The target is a DNA-directed DNA polymerase from Microvirga.

Target sequence: MKPEDRYVVIDVETAQSYDHIIEIAAVEVIGGAISPRSFVRRVKPRSAMSPFCYAVHRISLAAVKDEPYFENVVHDLIDYVGDDTIVAHNYAYEYNTLKREFERAARPTYPRERFFCTMALAKRSGLPGKLRQACSQAGISIAHLRAEHDALNDALLAAHLFLKLGLTENKS

Starting minibinder sequence: QVDLSQEEDMRVNVRANRMMDAFIRELAATDDPEERQRIRQKYLAALEKEKPYLEPYTFKRLEVIILVDNYEEFTPEEFFRLAQ

Every structure and binding outcome described here is a computational prediction, not a measurement.

## Candidate 1: Asp21→Asn

With Asp21→Asn in the binder's first helix, predicted binding is far stronger. The starting design cannot be placed reliably on the target, whereas this candidate docks with Asn21 hydrogen-bonded to target Gln16. Trading a negative charge for an amide, which both donates and accepts hydrogen bonds, probably suits that partner. This becomes the working design.

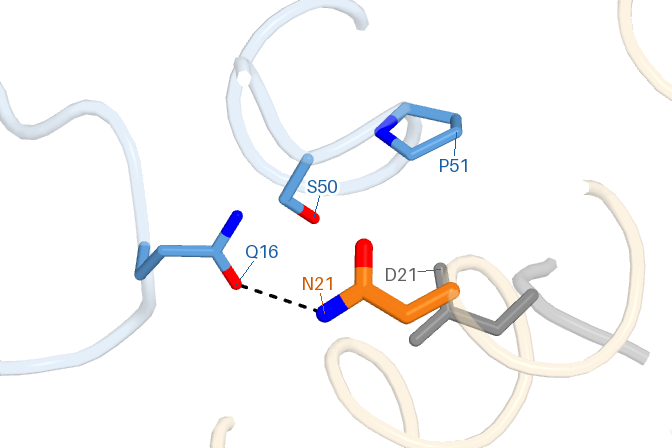
Asp21→Asn, with the old side chain in gray, the new one in orange, and target Gln16, Ser50 and Pro51 in blue. Dashes in these pictures mark polar contacts in a single prediction; a bond that most other predictions lack is treated as absent in the text.

## Candidate 2: Asn21→Thr

Asn21→Thr makes predicted affinity fall sharply. Threonine only grazes target Pro51, and the bond to target Gln16 is gone. Binder Asn13 and Asn17 also lose hydrogen bonds to the target's Gln16–Ser17 loop, suggesting that Asn21 supports a wider network that the shorter threonine cannot. Asn21 stays.

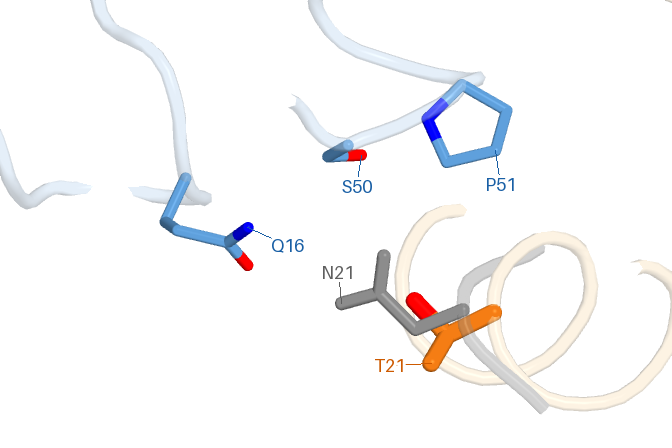
Asn21→Thr beside target Gln16, Ser50 and Pro51.

## Candidate 3: Asn17→Ser

Asn17→Ser, one helical turn away, scores far below the working design. Asn17 hydrogen-bonds to the target's Gln16, Ser50 and Ser17 backbone, while serine merely rests against target Phe52. Binder Asn13 and Asn21 lose their bonds to the same loop, so serine seems too short to hold the network together. Asn17 is kept.

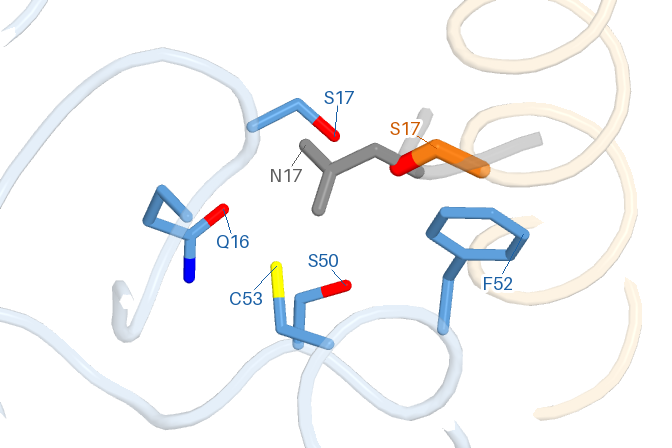
Asn17→Ser among target Gln16, Ser17, Ser50 and Phe52.

## Candidate 4: Val14→Leu, Ala16→Met, Thr58→Val

Together, Val14→Leu and Ala16→Met in helix 1 and Thr58→Val in helix 3 are expected to enhance affinity. Leu14 and Met16 keep their predecessors' target partners, Tyr18 and Phe52 respectively. Val58 sits against target Val56, which threonine only brushed. Binder Gln6 now meets target Met119, and binder Asn13 adds contacts with target Ser17 and Tyr18.

Better hydrophobic packing is a plausible reason, although no single mutation can take the credit. All three enter the working design.

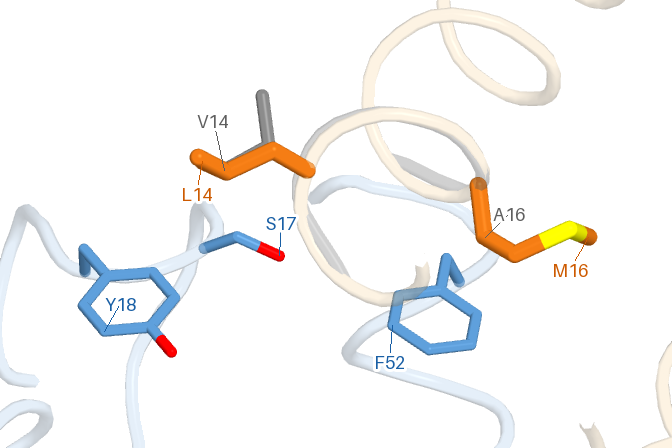
Val14→Leu and Ala16→Met with target Ser17, Tyr18 and Phe52.

## Candidate 5: Tyr71→Phe

Tyr71→Phe, in a binder loop, leaves predicted binding about the same. Tyrosine lies against target Tyr54, while phenylalanine finds no lasting partner, which suggests that this contact contributes little. The working design keeps Tyr71.

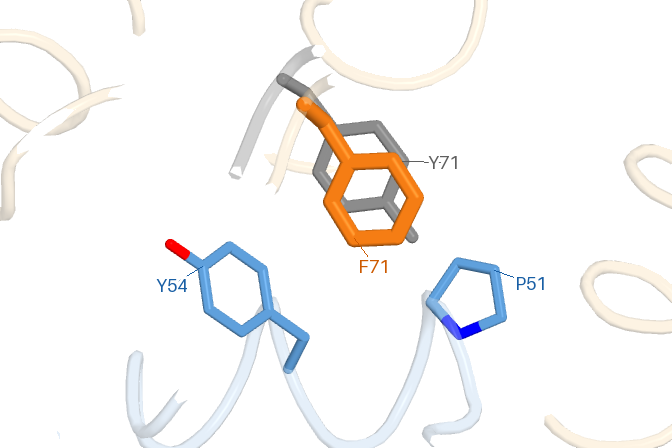
Tyr71→Phe near target Pro51 and Tyr54.

## Candidate 6: Asn17→Ser

When Asn17→Ser is applied to the updated working design, the modelled interaction gets weaker. Serine again gives up the hydrogen bonds to target Gln16, Ser17 and Ser50, and binder Asn13 and Asn21 again lose bonds with it. The hydrophobic mutations apparently cannot stand in for this network, and Asn17 remains.

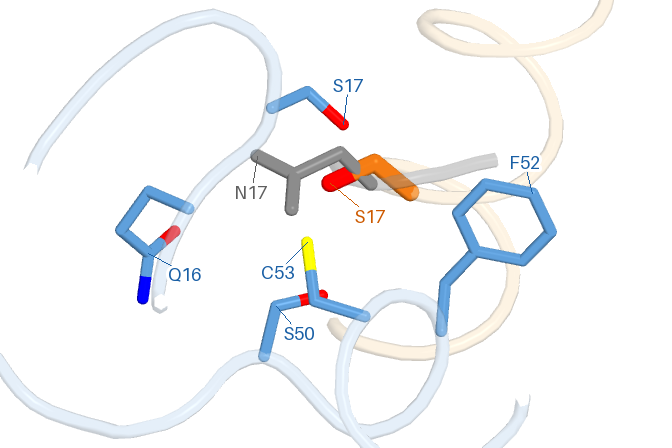
Asn17→Ser with target Gln16, Ser17, Ser50 and Phe52.

## Candidate 7: Met20→Tyr

Predicted affinity falls with Met20→Tyr in helix 1. Both side chains press against target Pro51 and Phe52, and the candidate even adds contacts elsewhere, so the contacts do not explain the result. Flexible methionine may simply fit these rings better than a rigid aromatic does. Met20 stays.

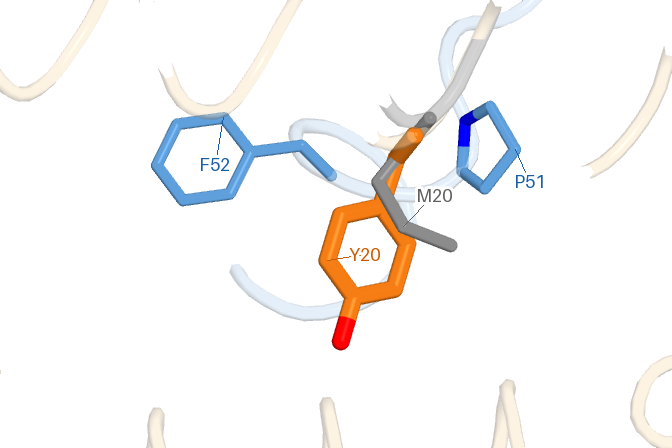
Met20→Tyr against target Pro51 and Phe52.

## Candidate 8: Phe80→Tyr

Phe80→Tyr, in helix 4, scores about level with the working design. Phenylalanine only skims target Arg58, and tyrosine makes no consistent contact. The added hydroxyl appears to find nothing useful, and the mutation is set aside.

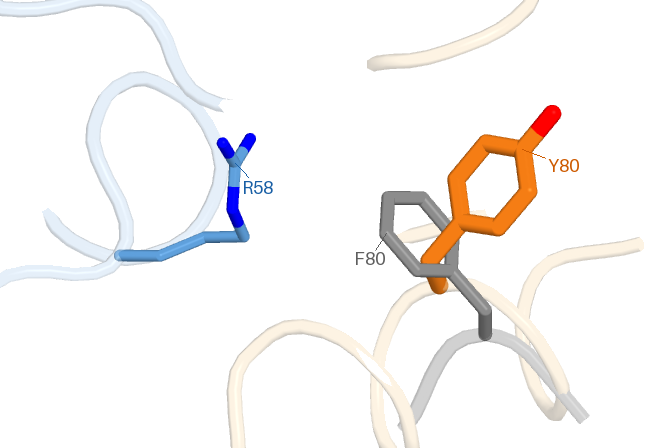
Phe80→Tyr near target Arg58.

## Candidate 9: Arg61→Ser

Arg61→Ser in helix 3 has little effect on predicted affinity. Arginine hydrogen-bonds to the backbone of target Ala55, but also lies against the positively charged target Arg58. Serine keeps only the packing on Ala55. Relief from charge repulsion may offset the lost bond, though contacts shift elsewhere too. Arg61 is retained.

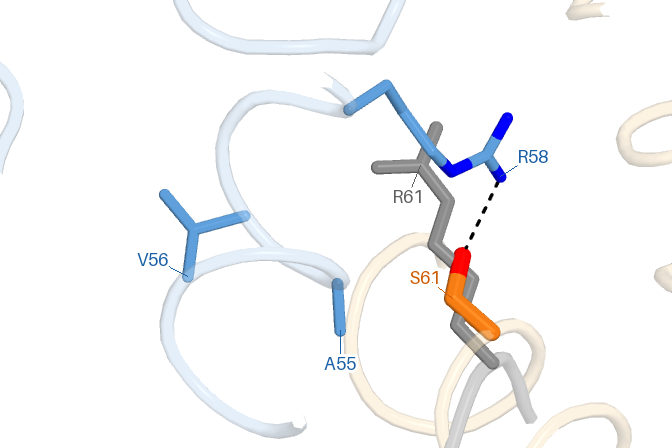
Arg61→Ser beside target Ala55, Val56 and Arg58.

## Candidate 10: Phe80→Asp

With Phe80→Asp, predicted affinity rises. Where phenylalanine hardly reached target Arg58, aspartate settles against it and forms a salt bridge. Neighboring binder Phe79 also gains contact with target Tyr54 as binder Glu72 loses it. Since tyrosine made no difference here, the complementary charge is the likely benefit. Asp80 joins the working design.

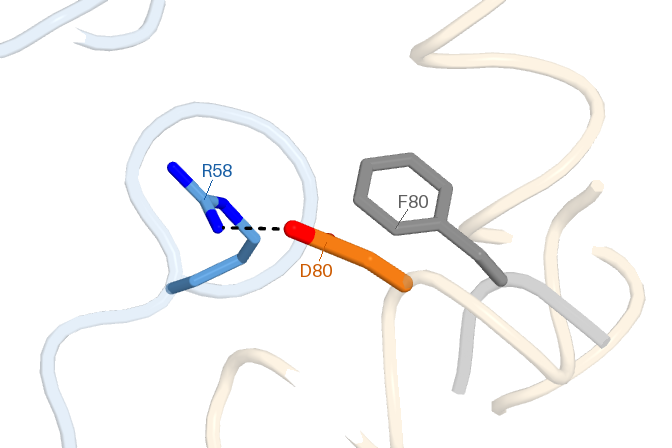
Phe80→Asp near target Arg58.

## Candidate 11: Leu54→Phe, Tyr71→Phe, Phe79→Tyr

The loop mutations Leu54→Phe and Tyr71→Phe, combined with Phe79→Tyr in helix 4, are expected to reduce affinity. Binder Phe54 engages target Phe52 more fully than leucine did, and Phe71 adds target Pro51, but Tyr79 loses target Tyr54. Hydrogen bonds from binder Asn13 to target Ser17 and binder Arg61 to target Val56 also disappear. These losses may outweigh the added packing, though the cause cannot be assigned to one mutation. None is kept.

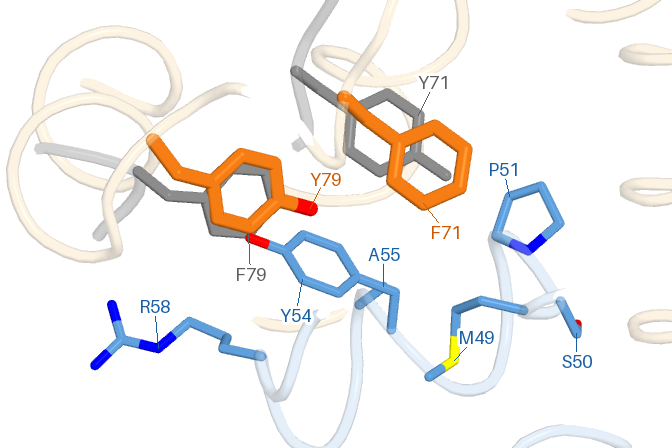
Tyr71→Phe and Phe79→Tyr with target Met49, Pro51, Tyr54 and Arg58.

## Candidate 12: Tyr57→Arg

After Tyr57→Arg in helix 3, the modelled interaction is essentially unchanged. Both residues lean on target Glu148. Arginine forms a salt bridge with it but gives up tyrosine's hydrogen bond to target His149, which looks like an even trade. Tyr57 stays.

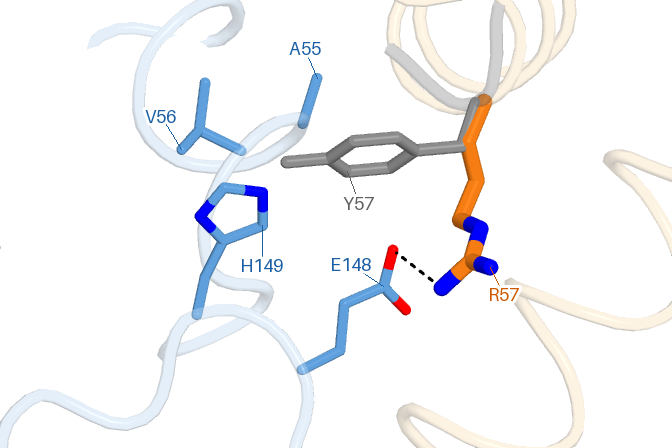
Tyr57→Arg with target Ala55, Val56, Glu148 and His149.

## Candidate 13: Leu62→Gly

Predicted binding is far weaker with Leu62→Gly in helix 3. Leucine nestles against target Phe52 and Ala55, whereas the glycine variant has no reliable docked position. Glycine removes the hydrophobic side chain and tends to destabilize helices, and either effect could be responsible. Leu62 is kept.

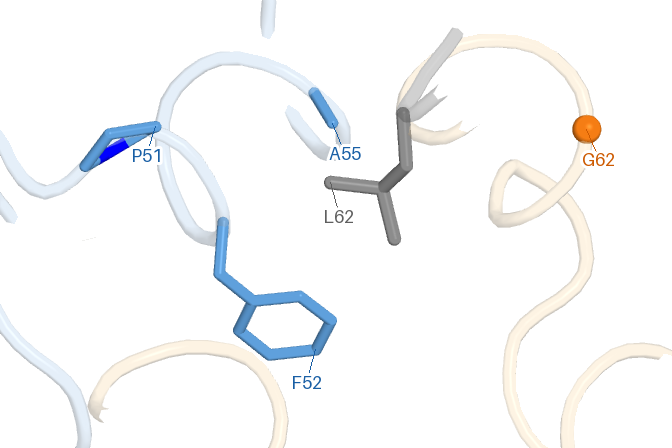
Leu62→Gly, overlaid on the working design's pose, with target Pro51, Phe52 and Ala55.

## Candidate 14: Met10→Arg, Tyr71→Trp, Phe79→Tyr

Combining Met10→Arg in helix 1 with Tyr71→Trp and Phe79→Tyr gives a candidate that scores below the working design. Each position keeps its target partners, and Trp71 adds target Pro51, so the local contacts offer little explanation. Elsewhere, binder Arg61 loses its bond to the backbone of target Val56. Candidate 11 shares both that loss and Phe79→Tyr, but this mutation is not isolated in either. All three are dropped.

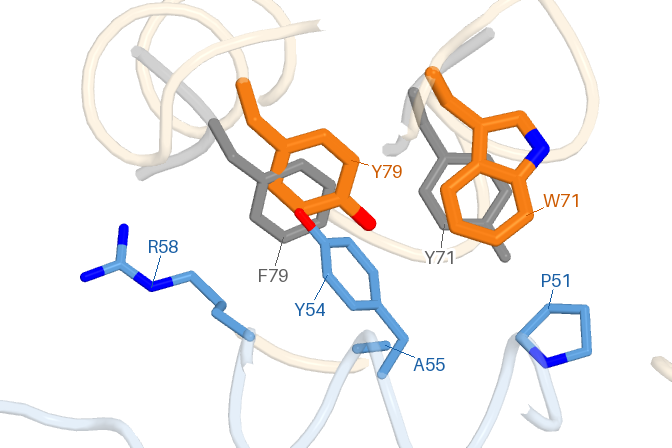
Phe79→Tyr and Tyr71→Trp with target Pro51, Tyr54, Ala55 and Arg58.

## Candidate 15: Met10→Glu, Lys42→Ile, Glu55→Asp

Predicted affinity holds roughly steady with Met10→Glu, Lys42→Ile and Glu55→Asp. Glu10 lies against target Tyr18 as methionine did, and binder position 42, in helix 2, has no persistent target contact either way. In a binder loop, the shorter Asp55 loses touch with target Lys130, which binder Gln1 meets instead. The working design is unchanged.

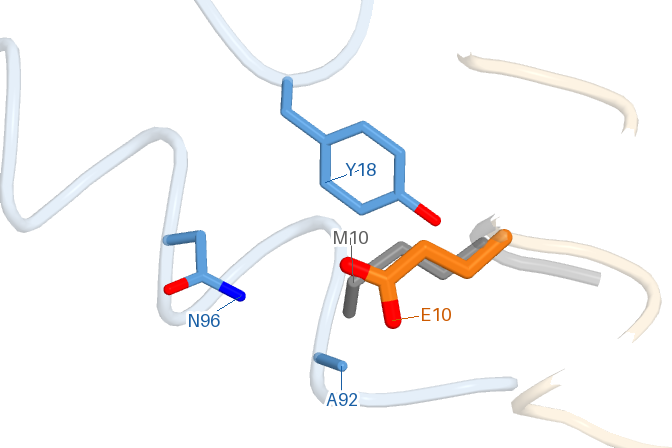
Met10→Glu near target Tyr18, Ala92 and Asn96.

## Candidate 16: Met16→Val

Met16→Val scores about the same as the working design. Valine contacts target Phe52, as methionine and the original alanine do, so this binder position seems to tolerate hydrophobic side chains of different sizes. Met16 remains.

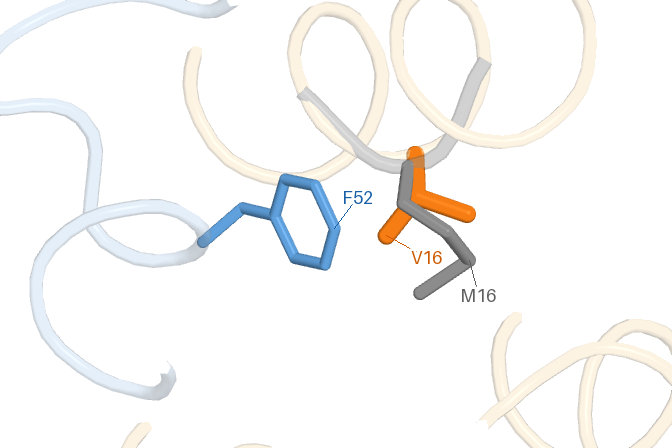
Met16→Val against target Phe52.

## Candidate 17: Asn17→Thr, Ile65→Arg, Tyr71→Phe

With Asn17→Thr, Ile65→Arg and Tyr71→Phe, the modelled interaction gets much weaker. Thr17 hydrogen-bonds to target Ser17 but loses target Gln16 and Ser50. In helix 3, Ile65 covers target Pro51 and Ala55, whereas arginine only brushes the proline. Phe71 still meets target Tyr54.

Because Tyr71→Phe alone was neutral earlier, the disrupted polar network and lost hydrophobic packing are the likelier causes, though their effects cannot be separated. None of the mutations is carried forward.

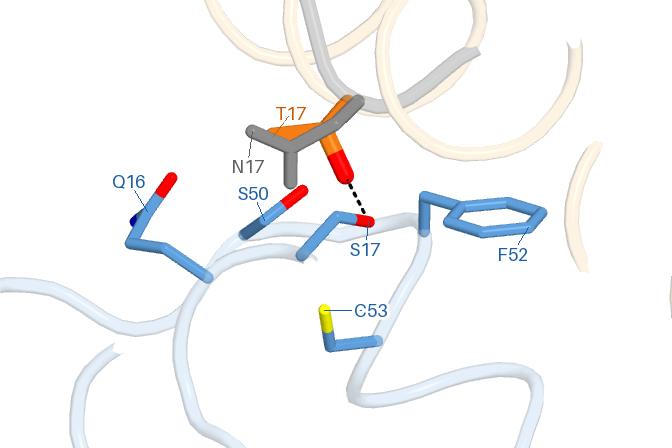
Asn17→Thr among target Gln16, Ser17, Ser50 and Phe52.

## What this target wants from a binder

The best design overall is candidate 10, which carries Val14→Leu, Ala16→Met, Asp21→Asn, Thr58→Val and Phe80→Asp. It scores far above the start, and its interface is predicted with confidence.

Final sequence: QVDLSQEEDMRVNLRMNRMMNAFIRELAATDDPEERQRIRQKYLAALEKEKPYLEPYVFKRLEVIILVDNYEEFTPEEFDRLAQ

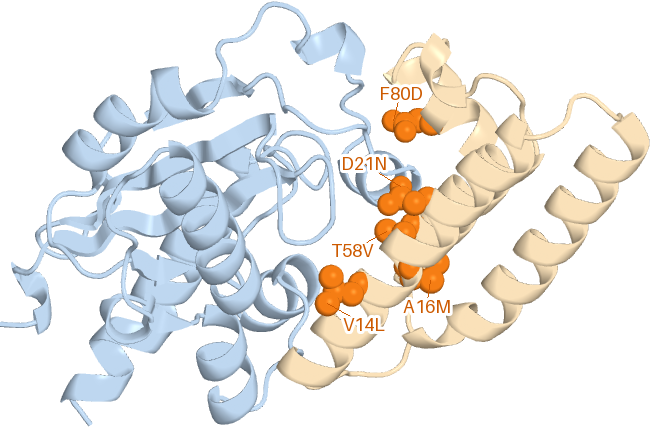
The final complex, with the target in pale blue, the binder in pale orange and the side chains that differ from the start as orange spheres.

The predictions favor asparagine at binder positions 17 and 21. With binder Asn13, these amides form a hydrogen-bond network with target Gln16, Ser17 and Ser50. Beside it, the target's Pro51, Phe52 and Ala55 call for aliphatic side chains, supplied by the binder's Met16, Met20, Ile24, Leu62 and Ile65. Binder Met10 and Leu14 cover target Tyr18, and an acidic residue at binder position 80 is favored opposite target Arg58.

There is room for variation: taken singly, Val16, Arg57, Ser61 and Phe71 in the binder leave predicted affinity about the same. The binder residues that the predictions argue against are serine at 17, aspartate or threonine at 21, tyrosine at 20 and glycine at 62. Threonine at 17, arginine at 65 and tyrosine at 79 also deserve caution, although they appear only in combination with other mutations.